# Interface edits in a minibinder against a HeH/LEM domain-containing protein

The site on this HeH/LEM domain-containing protein posed a problem of mixed chemistry: a binder had to accommodate nonpolar side chains lying close to charged residues and exposed loop backbone.

Target sequence: MKVTNNSKALQGVHTTAGVVYVLPGETQDLDLTPEGHKGASRLTFMSVDGKAPAADGDEKAELLAKLKALGIDAAGNSKVETLRKKLEEAEAAAAAEKQKVMDELKALNVEFDAEANLEALQAALASAKA

Starting binder, 93 residues: SMLFYFFRDVLLGIKKFKKELKSPKNQKKFQEDIGRKYPDMNEDGRIALSIAFEAIHIESKKDLEDLMNELRKAFDKETGERLARILKEVLGN

Folding the sequences together gives this model.
Amino acid sequence: MKVTNNSKALQGVHTTAGVVYVLPGETQDLDLTPEGHKGASRLTFMSVDGKAPAADGDEKAELLAKLKALGIDAAGNSKVETLRKKLEEAEAAAAAEKQKVMDELKALNVEFDAEANLEALQAALASAKA
Amino acid sequence: SMLFYFFRDVLLGIKKFKKELKSPKNQKKFQEDIGRKYPDMNEDGRIALSIAFEAIHIESKKDLEDLMNELRKAFDKETGERLARILKEVLGN
């Protein structure tokens, strides 16, 4: 990503290769760390052209935890993009199942909370069928 | 409190060596020395250091106030105002 130092002083930015110093008025094409991008983006005199790099370890752990909460075991060596796709698909499937359960409750004329989680709605449906 | 102590220490060094710090080589060396003195410096410290280095080029009251506003923009309200006060105390008079 392109990093421009619009200040009058030498500025250090944190890249994957370590700290790189950018002269006043200089633009360099740099691979910023997530911390480096966040820091540079907080400074009005530093211009960064590009999206924040993913913090692979942090995002990966968060995605794996979310998938596990949905009952999905994903390989720990999966790419972050693969995990994002799996989570998106799982959330869509959960939303579809939630809608199906609500449609069944409506067909049985059972009052339900549309904001309830899937487990609560499934319990309500099971009670209605008893 | 480490952030405020750190920022004041950096500013005092910049004030003392302002003429020498006009050189990018000396600016790099000073930043490297700060990194060795404060090896556990976090993101807030790095941001404060970056803004402090603009103080090398303060020539007017407006320059000082602009830099104080930079601190207010880069940090939460309480932290930014306290850093701006330190900047003014060290470099304002």
């Amino acid at each position: 990503m392109k990093v421009t130092n619009n200040s009058k002083a030498l500025q250090g930015v944190h890249t994957t290769a370590g700290v790189v110093y950018v002269l006043p008025g200089e633009t360099q094409d740099l691979d910023l760390t997530p911390e480096g991008h966040k820091g540079a983006s907080r400074l009005t005199f530093m211009s960064v052209d590009g999206k924040a790099p993913a913090a692979d370890g942090d995002e990966k752990a968060e995605l794996l935890a979310k998938l596990k909460a949905l009952g999905i075991d994903a390989a720990g060596n999966s790419k972050v993009e693969t995990l994002r796709k799996k989570l998106e698909e799982a959330e869509a499937a959960a939303a579809a199942e939630k809608q199906k359960v609500m449609d069944e409750l409506k067909a049985l004329n059972v009052e339900f909370d549309a904001e309830a989680n899937l487990e609560a709605l499934q319990a309500a449906l099971a009670s209605a069928k008893a | 409190s480490m952030l405020f102590y750190f920022f004041r220490d950096v500013l005092l060094g910049i004030k003392k060596f302002k003429k020498e710090l006009k050189s990018p080589k000396n600016q790099k060396k000073f930043q490297e020395d700060i990194g060795r003195k404060y090896p556990d410096m976090n993101e807030d410290g790095r941001i404060a250091l970056s803004i402090a280095f603009e103080a090398i080029h303060i020539e007017s009251k407006k320059d000082l106030e602009d830099l104080m506003n930079e601190l207010r923009k880069a940090f939460d309200k309480e932290t930014g105002e306290r850093l701006a006060r330190i900047l003014k105390e060290v470099l304002g008079n």

In the starting model, binder helix 2 lay against target Ala9, Leu10, Tyr21 and Leu23. Helix 3 ran from target Lys38 and Arg42, across Leu43 and Phe45, to the loop around Lys8, while helix 4 reached target Arg42 and Thr44.

Every structure and effect on binding described here was computed, not measured. Each mutant was made from the incumbent, the best binder so far, and compared with it.

## Glu43 to Gln

Changing Glu43 to Gln left predicted affinity about the same. This helix 3 residue exchanged salt bridges with target Lys38 and Arg42 for hydrogen bonds to Arg42 and the Glu35 backbone. Binder Arg46 gained polar contacts with target His14 and Glu35, which may have compensated.

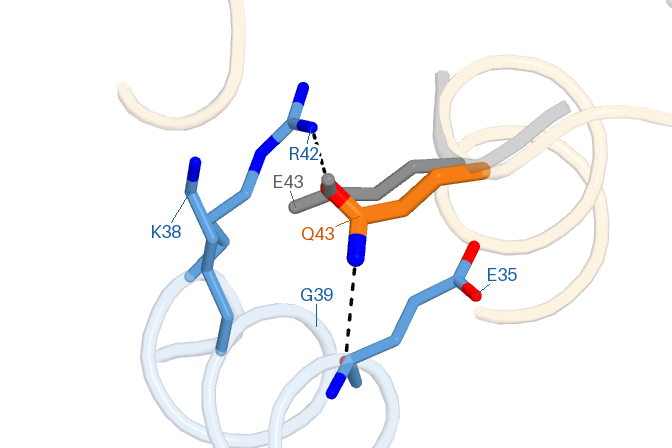
Binder Glu43 (gray) to Gln (orange), with target Glu35, Lys38, Gly39 and Arg42 in blue. Dashes in these pictures mark polar contacts in a single prediction; some don't hold up in repeat predictions, and the text doesn't count them.

## Glu43 to Ser

The edit Glu43 to Ser was predicted to be harmless. Serine gave up the salt bridges and hydrogen-bonded to target Glu35, suggesting that a negative charge was dispensable here. The incumbent kept glutamate.

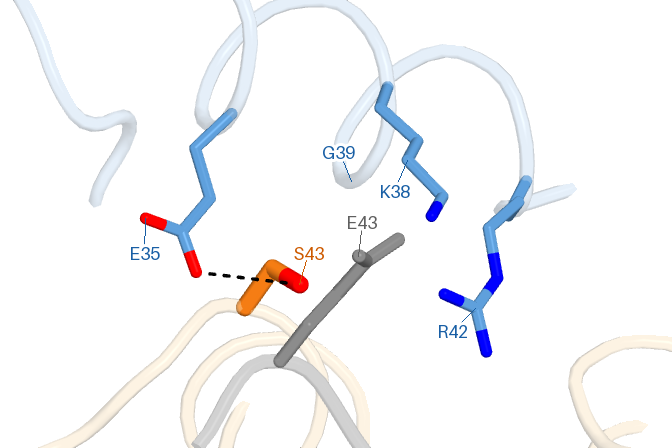
Glu43 to Ser, beside target Glu35, Lys38, Gly39 and Arg42.

## Glu54 to Trp and His57 to Asp

The mutant combining Glu54 to Trp and His57 to Asp ranked worse. On helix 3, Glu54 had hydrogen-bonded to target Ser7 and Gln11, and both original residues to the target's Lys8 backbone. The mutant could not be placed reliably, so its contacts were unknown, and neither edit could be singled out.

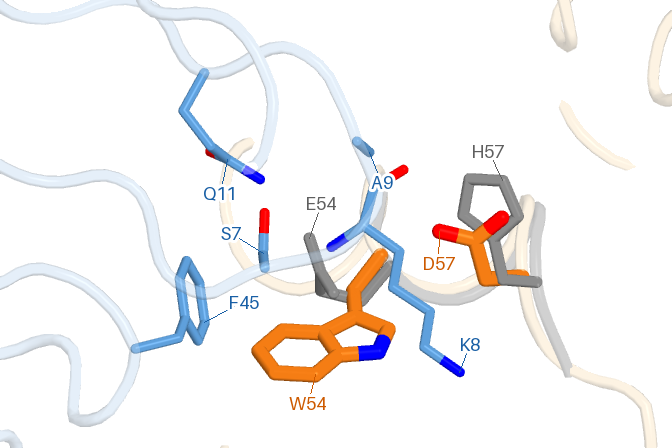
Glu54 to Trp and His57 to Asp, with target Ser7, Lys8, Ala9, Gln11 and Phe45.

## Phe75 to Tyr

With Phe75 to Tyr, the ranking was essentially unchanged. Either ring, projecting from a binder loop, only grazed target Arg42, so the added hydroxyl probably had little to engage.

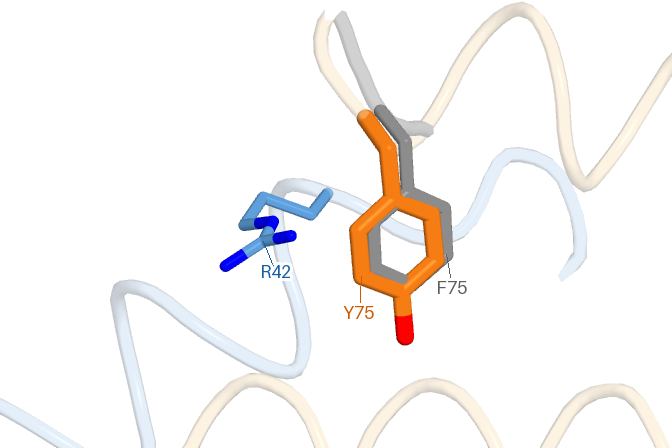
Phe75 to Tyr, near target Arg42.

## Arg46 to Asp

Changing Arg46 to Asp on helix 3 brought neither predicted gain nor loss. Arginine had rested against target His14, and aspartate kept that contact while adding a hydrogen bond. Tolerance of the reversal suggested that charge mattered little here.

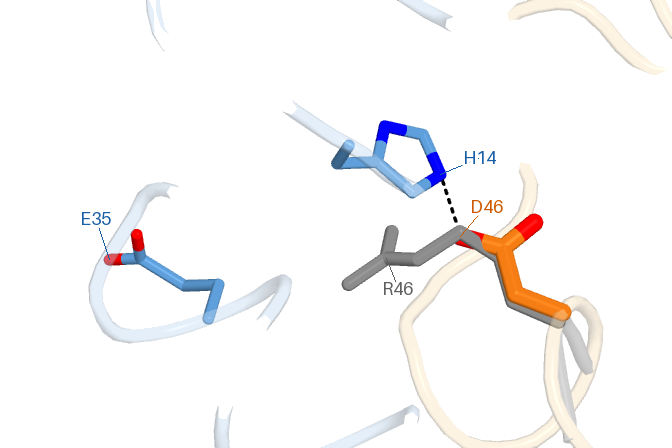
Arg46 to Asp, with target His14 and Glu35.

## Phe53 to Met and His57 to Tyr

Predicted affinity rose sharply with Phe53 to Met and His57 to Tyr, and this mutant became the incumbent. On helix 3, Phe53 had leaned on target Ala9, whereas methionine only brushed Ala9, Leu10 and Gln11. Tyr57 lost histidine's hydrogen bond to the target's Lys8 backbone but covered Lys8 and Ala9, and binder Glu54 lost its bond to target Gln11. The larger ring at position 57 may have fitted the loop better, although neither edit was tested alone.

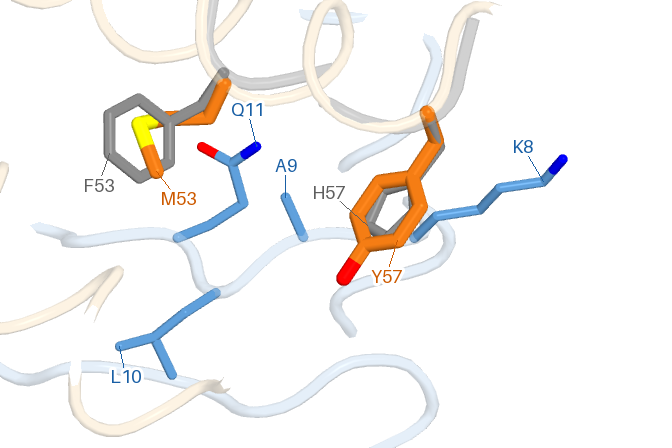
His57 to Tyr and Phe53 to Met, with target Lys8, Ala9, Leu10 and Gln11.

## Lys28 to Asn and Ile47 to Arg

Together, Lys28 to Asn and Ile47 to Arg produced a predicted loss. On helix 2, Asn28 still met target Leu10 but no longer reached Tyr21. On helix 3, Arg47 lost isoleucine's contact with target Gly39 and brought a positive charge near target Arg42, whose salt bridge with binder Glu43 disappeared. Repulsion, lost packing or both could have been responsible.

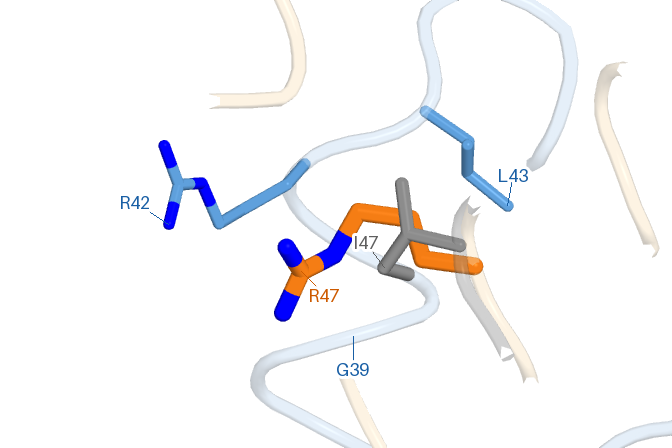
Ile47 to Arg, facing target Gly39, Arg42 and Leu43.

## Glu54 to Leu

The modelled interface improved with Glu54 to Leu, which was carried forward. Glutamate's hydrogen bonds to target Ser7 and the Lys8 backbone were lost, while leucine nestled against Ser7, Ala9 and Phe45. Those bonds may not have repaid the cost of stripping water from a carboxylate beside an aromatic ring.

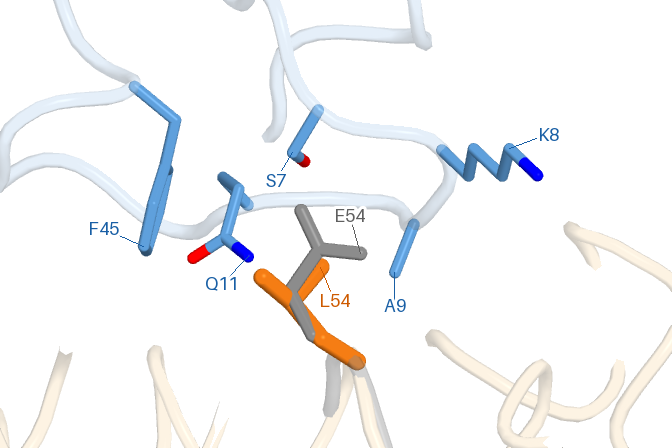
Glu54 to Leu, with target Ser7, Lys8, Ala9, Gln11 and Phe45.

## Ser50 to Thr

The edit Ser50 to Thr was predicted to be very harmful. Midway along helix 3, serine had hydrogen-bonded to target Gln11 through both backbone and side chain. Threonine kept only the backbone bond, although it touched target Gln11, Leu43 and Phe45. Its extra methyl group probably kept the hydroxyl from adopting a bonding position.

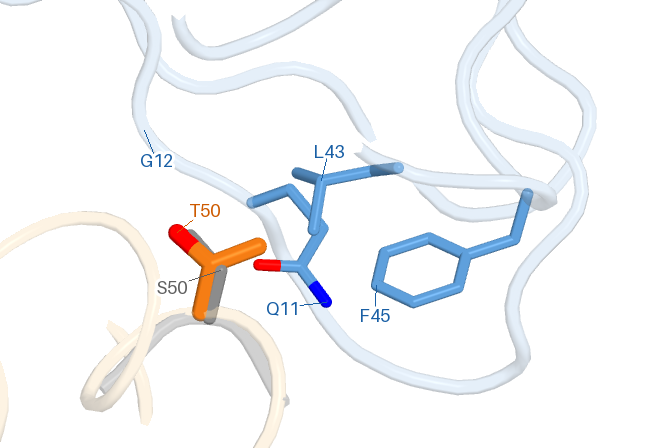
Ser50 to Thr, among target Gln11, Gly12, Leu43 and Phe45.

## Arg46 to Gln

The Arg46 to Gln mutant ranked level with the incumbent and was not retained. In this background, arginine both touched and hydrogen-bonded to target His14, and glutamine did the same without a charge.

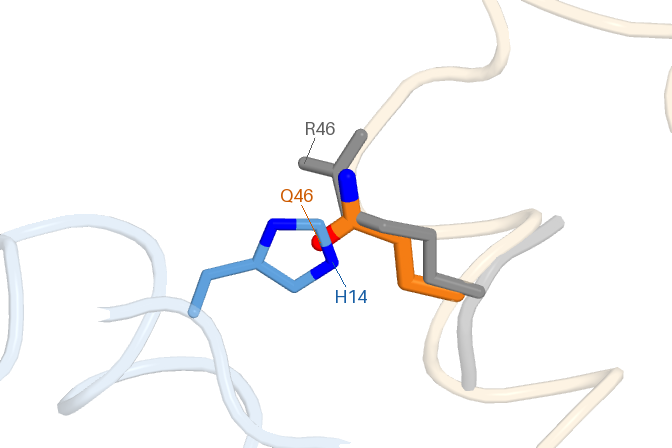
Arg46 to Gln, beside target His14.

## Ile51 to Asn

Predicted affinity fell steeply with Ile51 to Asn. Isoleucine had extended from helix 3 onto target Leu43 and Phe45. The mutant gave no dependable binding geometry, but a polar amide would plausibly be a poor partner for this hydrophobic patch.

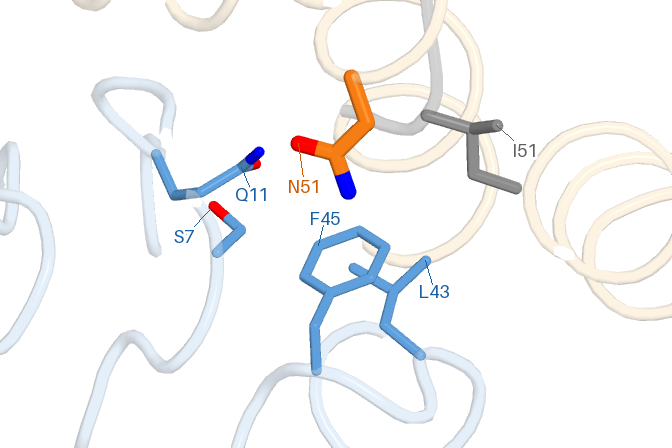
Ile51 to Asn, with the mutant overlaid on the earlier pose beside target Ser7, Gln11, Leu43 and Phe45.

## Gln27 to Ile and Ile47 to Leu

With Gln27 to Ile and Ile47 to Leu, the modelled interface deteriorated severely. On helix 2, Ile27 still touched target Leu10 but lost glutamine's hydrogen bond to its backbone and the contact with Ala9. Leu47 stayed against target Arg42 and Leu43 but left Gly39. Binder Pro24 and Leu54 also lost contacts, and the damage could not be apportioned between the edits.

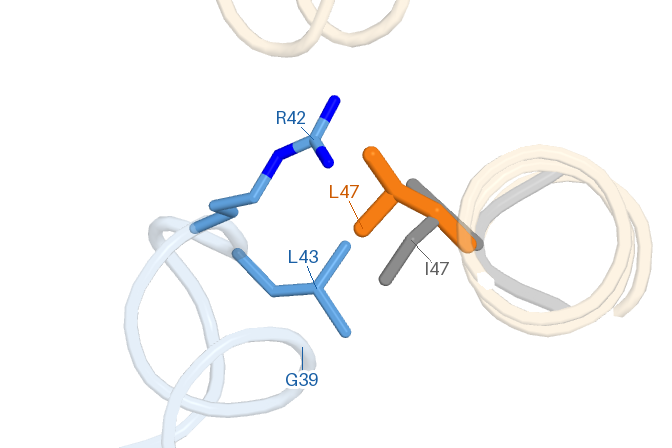
Ile47 to Leu, with target Gly39, Arg42 and Leu43.

## Leu54 to Phe

Changing Leu54 to Phe caused a large predicted loss. Phenylalanine still met target Ser7 and Phe45 but no longer Ala9, a modest difference that hardly explained the outcome. The rigid ring may have been too bulky, which would also fit the earlier mutant containing Trp54.

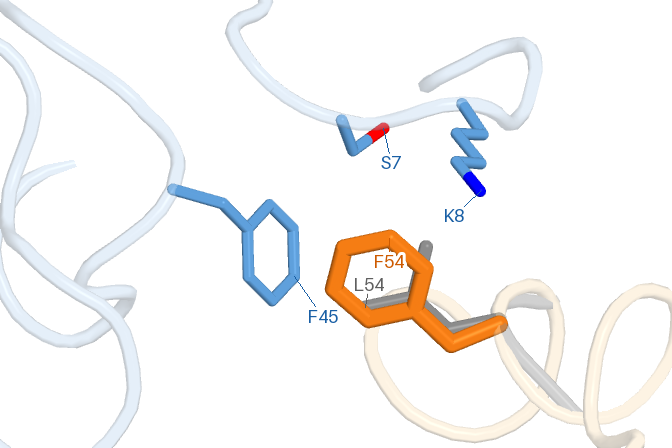
Leu54 to Phe, with the old binder overlaid on the new pose beside target Ser7, Lys8 and Phe45.

## Ile47 to Val

The Ile47 to Val mutant ranked better and became the incumbent. Valine kept contact with target Gly39 and Arg42 but not Leu43, and binder Glu43 now also reached target Gly39. Shortening the side chain while keeping its β-branched shape may have let helix 3 settle more comfortably.

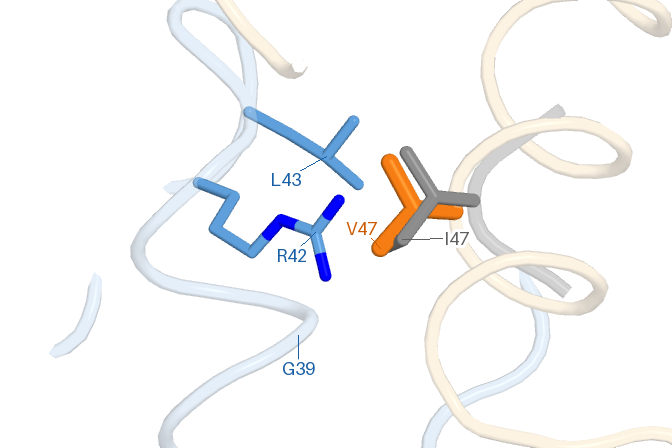
Ile47 to Val, facing target Gly39, Arg42 and Leu43.

## Glu70 to Thr

Predicted affinity held steady with Glu70 to Thr, and the incumbent stood. This helix 4 residue lost its hydrogen bond to target Thr44 and touched Phe45 instead. Binder Lys73 came to rest on target Thr44, perhaps offsetting the loss.

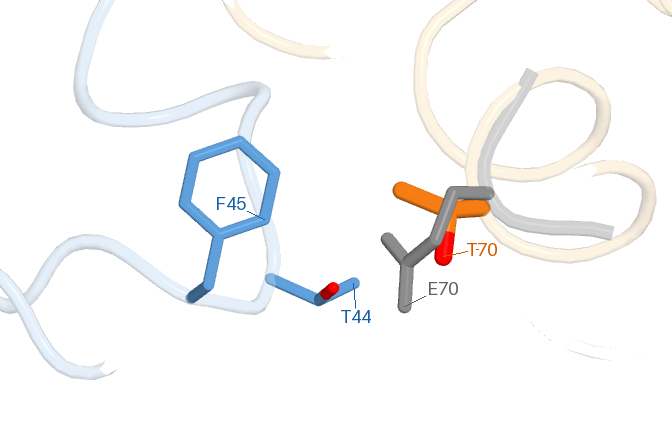
Glu70 to Thr, near target Thr44 and Phe45.

## Val47 to Gln

The Val47 to Gln mutant ranked far worse. Where valine had fitted against target Gly39 and Arg42, glutamine merely skimmed Gly39. The binder shifted, separating its Gln27, Glu43 and Ser50 from target Ala9, Lys38 and Leu43, respectively. A longer, polar side chain apparently could not be housed without moving the helices.

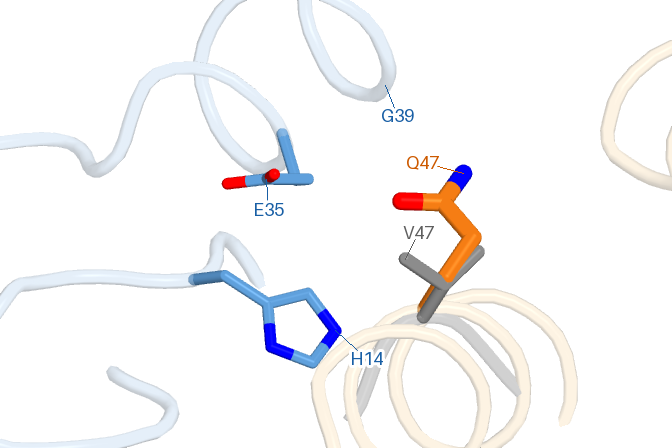
Val47 to Gln, with the old binder overlaid on the new pose beside target His14, Glu35 and Gly39.

## Phe75 to Glu

The edit Phe75 to Glu was predicted to be neutral and was not kept. A glancing contact with target Arg42 became a salt bridge. That arginine already had acidic partners on the binder, which may explain why another added little.

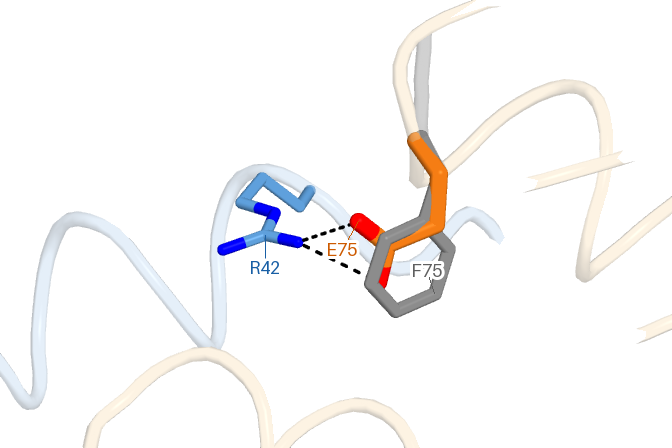
Phe75 to Glu, near target Arg42.

## Gln27 to Met and Glu43 to Pro

Combining Gln27 to Met with Glu43 to Pro was predicted to be harmful. Methionine remained against target Ala9 and Leu10 but lost the hydrogen bond to the Leu10 backbone. Proline touched target Glu35 in place of Lys38 and Gly39, and the salt bridge to Arg42 was gone. Either edit could have contributed.

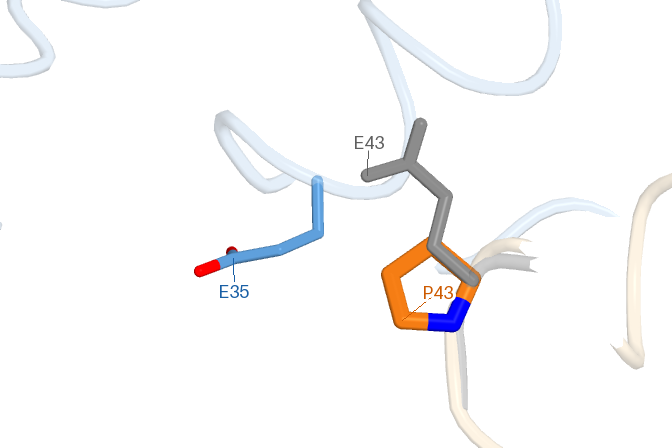
Glu43 to Pro, with the old binder overlaid on the new pose beside target Glu35.

## Gln27 to Met

With Gln27 to Met alone, predicted affinity fell. Packing against target Ala9 and Leu10 survived, leaving the lost backbone hydrogen bond as the likely cause. This edit was enough to account for the preceding result, so any cost of Pro43 remained unresolved.

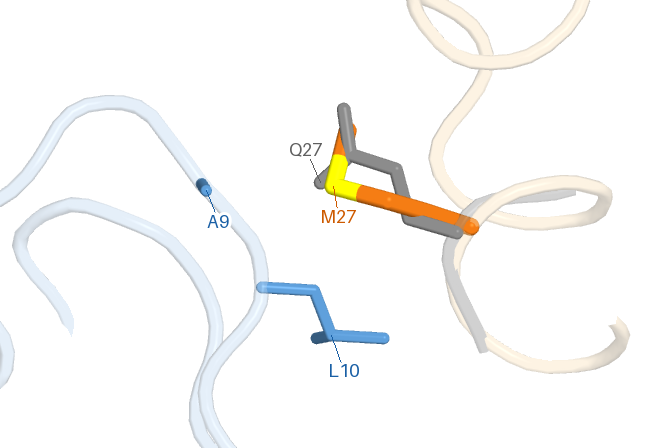
Gln27 to Met, with the old binder overlaid on the new pose beside target Ala9 and Leu10.

## The final design and the target's preferences

The best design carried Ile47 to Val, Phe53 to Met, Glu54 to Leu and His57 to Tyr. It ranked far better than the start, and its interface was predicted with confidence.

Final sequence: SMLFYFFRDVLLGIKKFKKELKSPKNQKKFQEDIGRKYPDMNEDGRVALSIAMLAIYIESKKDLEDLMNELRKAFDKETGERLARILKEVLGN

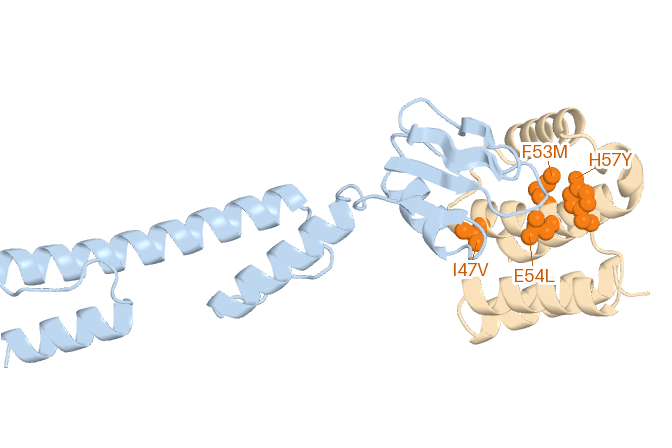
The final complex, with the target pale blue, the binder pale orange and side chains that differ from the start as orange spheres.

The predictions favored closely sized nonpolar side chains along binder helix 3: valine at 47 against target Gly39 and Arg42, isoleucine at 51 on target Leu43 and Phe45, and leucine at 54 beside target Ser7 and Phe45. Binder Met53 and Tyr57 were favored as a pair, with the ring covering target Lys8 and Ala9. The polar side chains that appeared most worth keeping were binder Ser50, bonded to target Gln11, and binder Gln27, bonded to the target's Leu10 backbone.

Binder positions 43, 46, 70 and 75 tolerated the single edits tried but offered no predicted gain, even with a new salt bridge. The models argued against a long polar side chain at 47, an added methyl at 50, a polar residue at 51, an aromatic ring at 54 and removal of the amide at 27.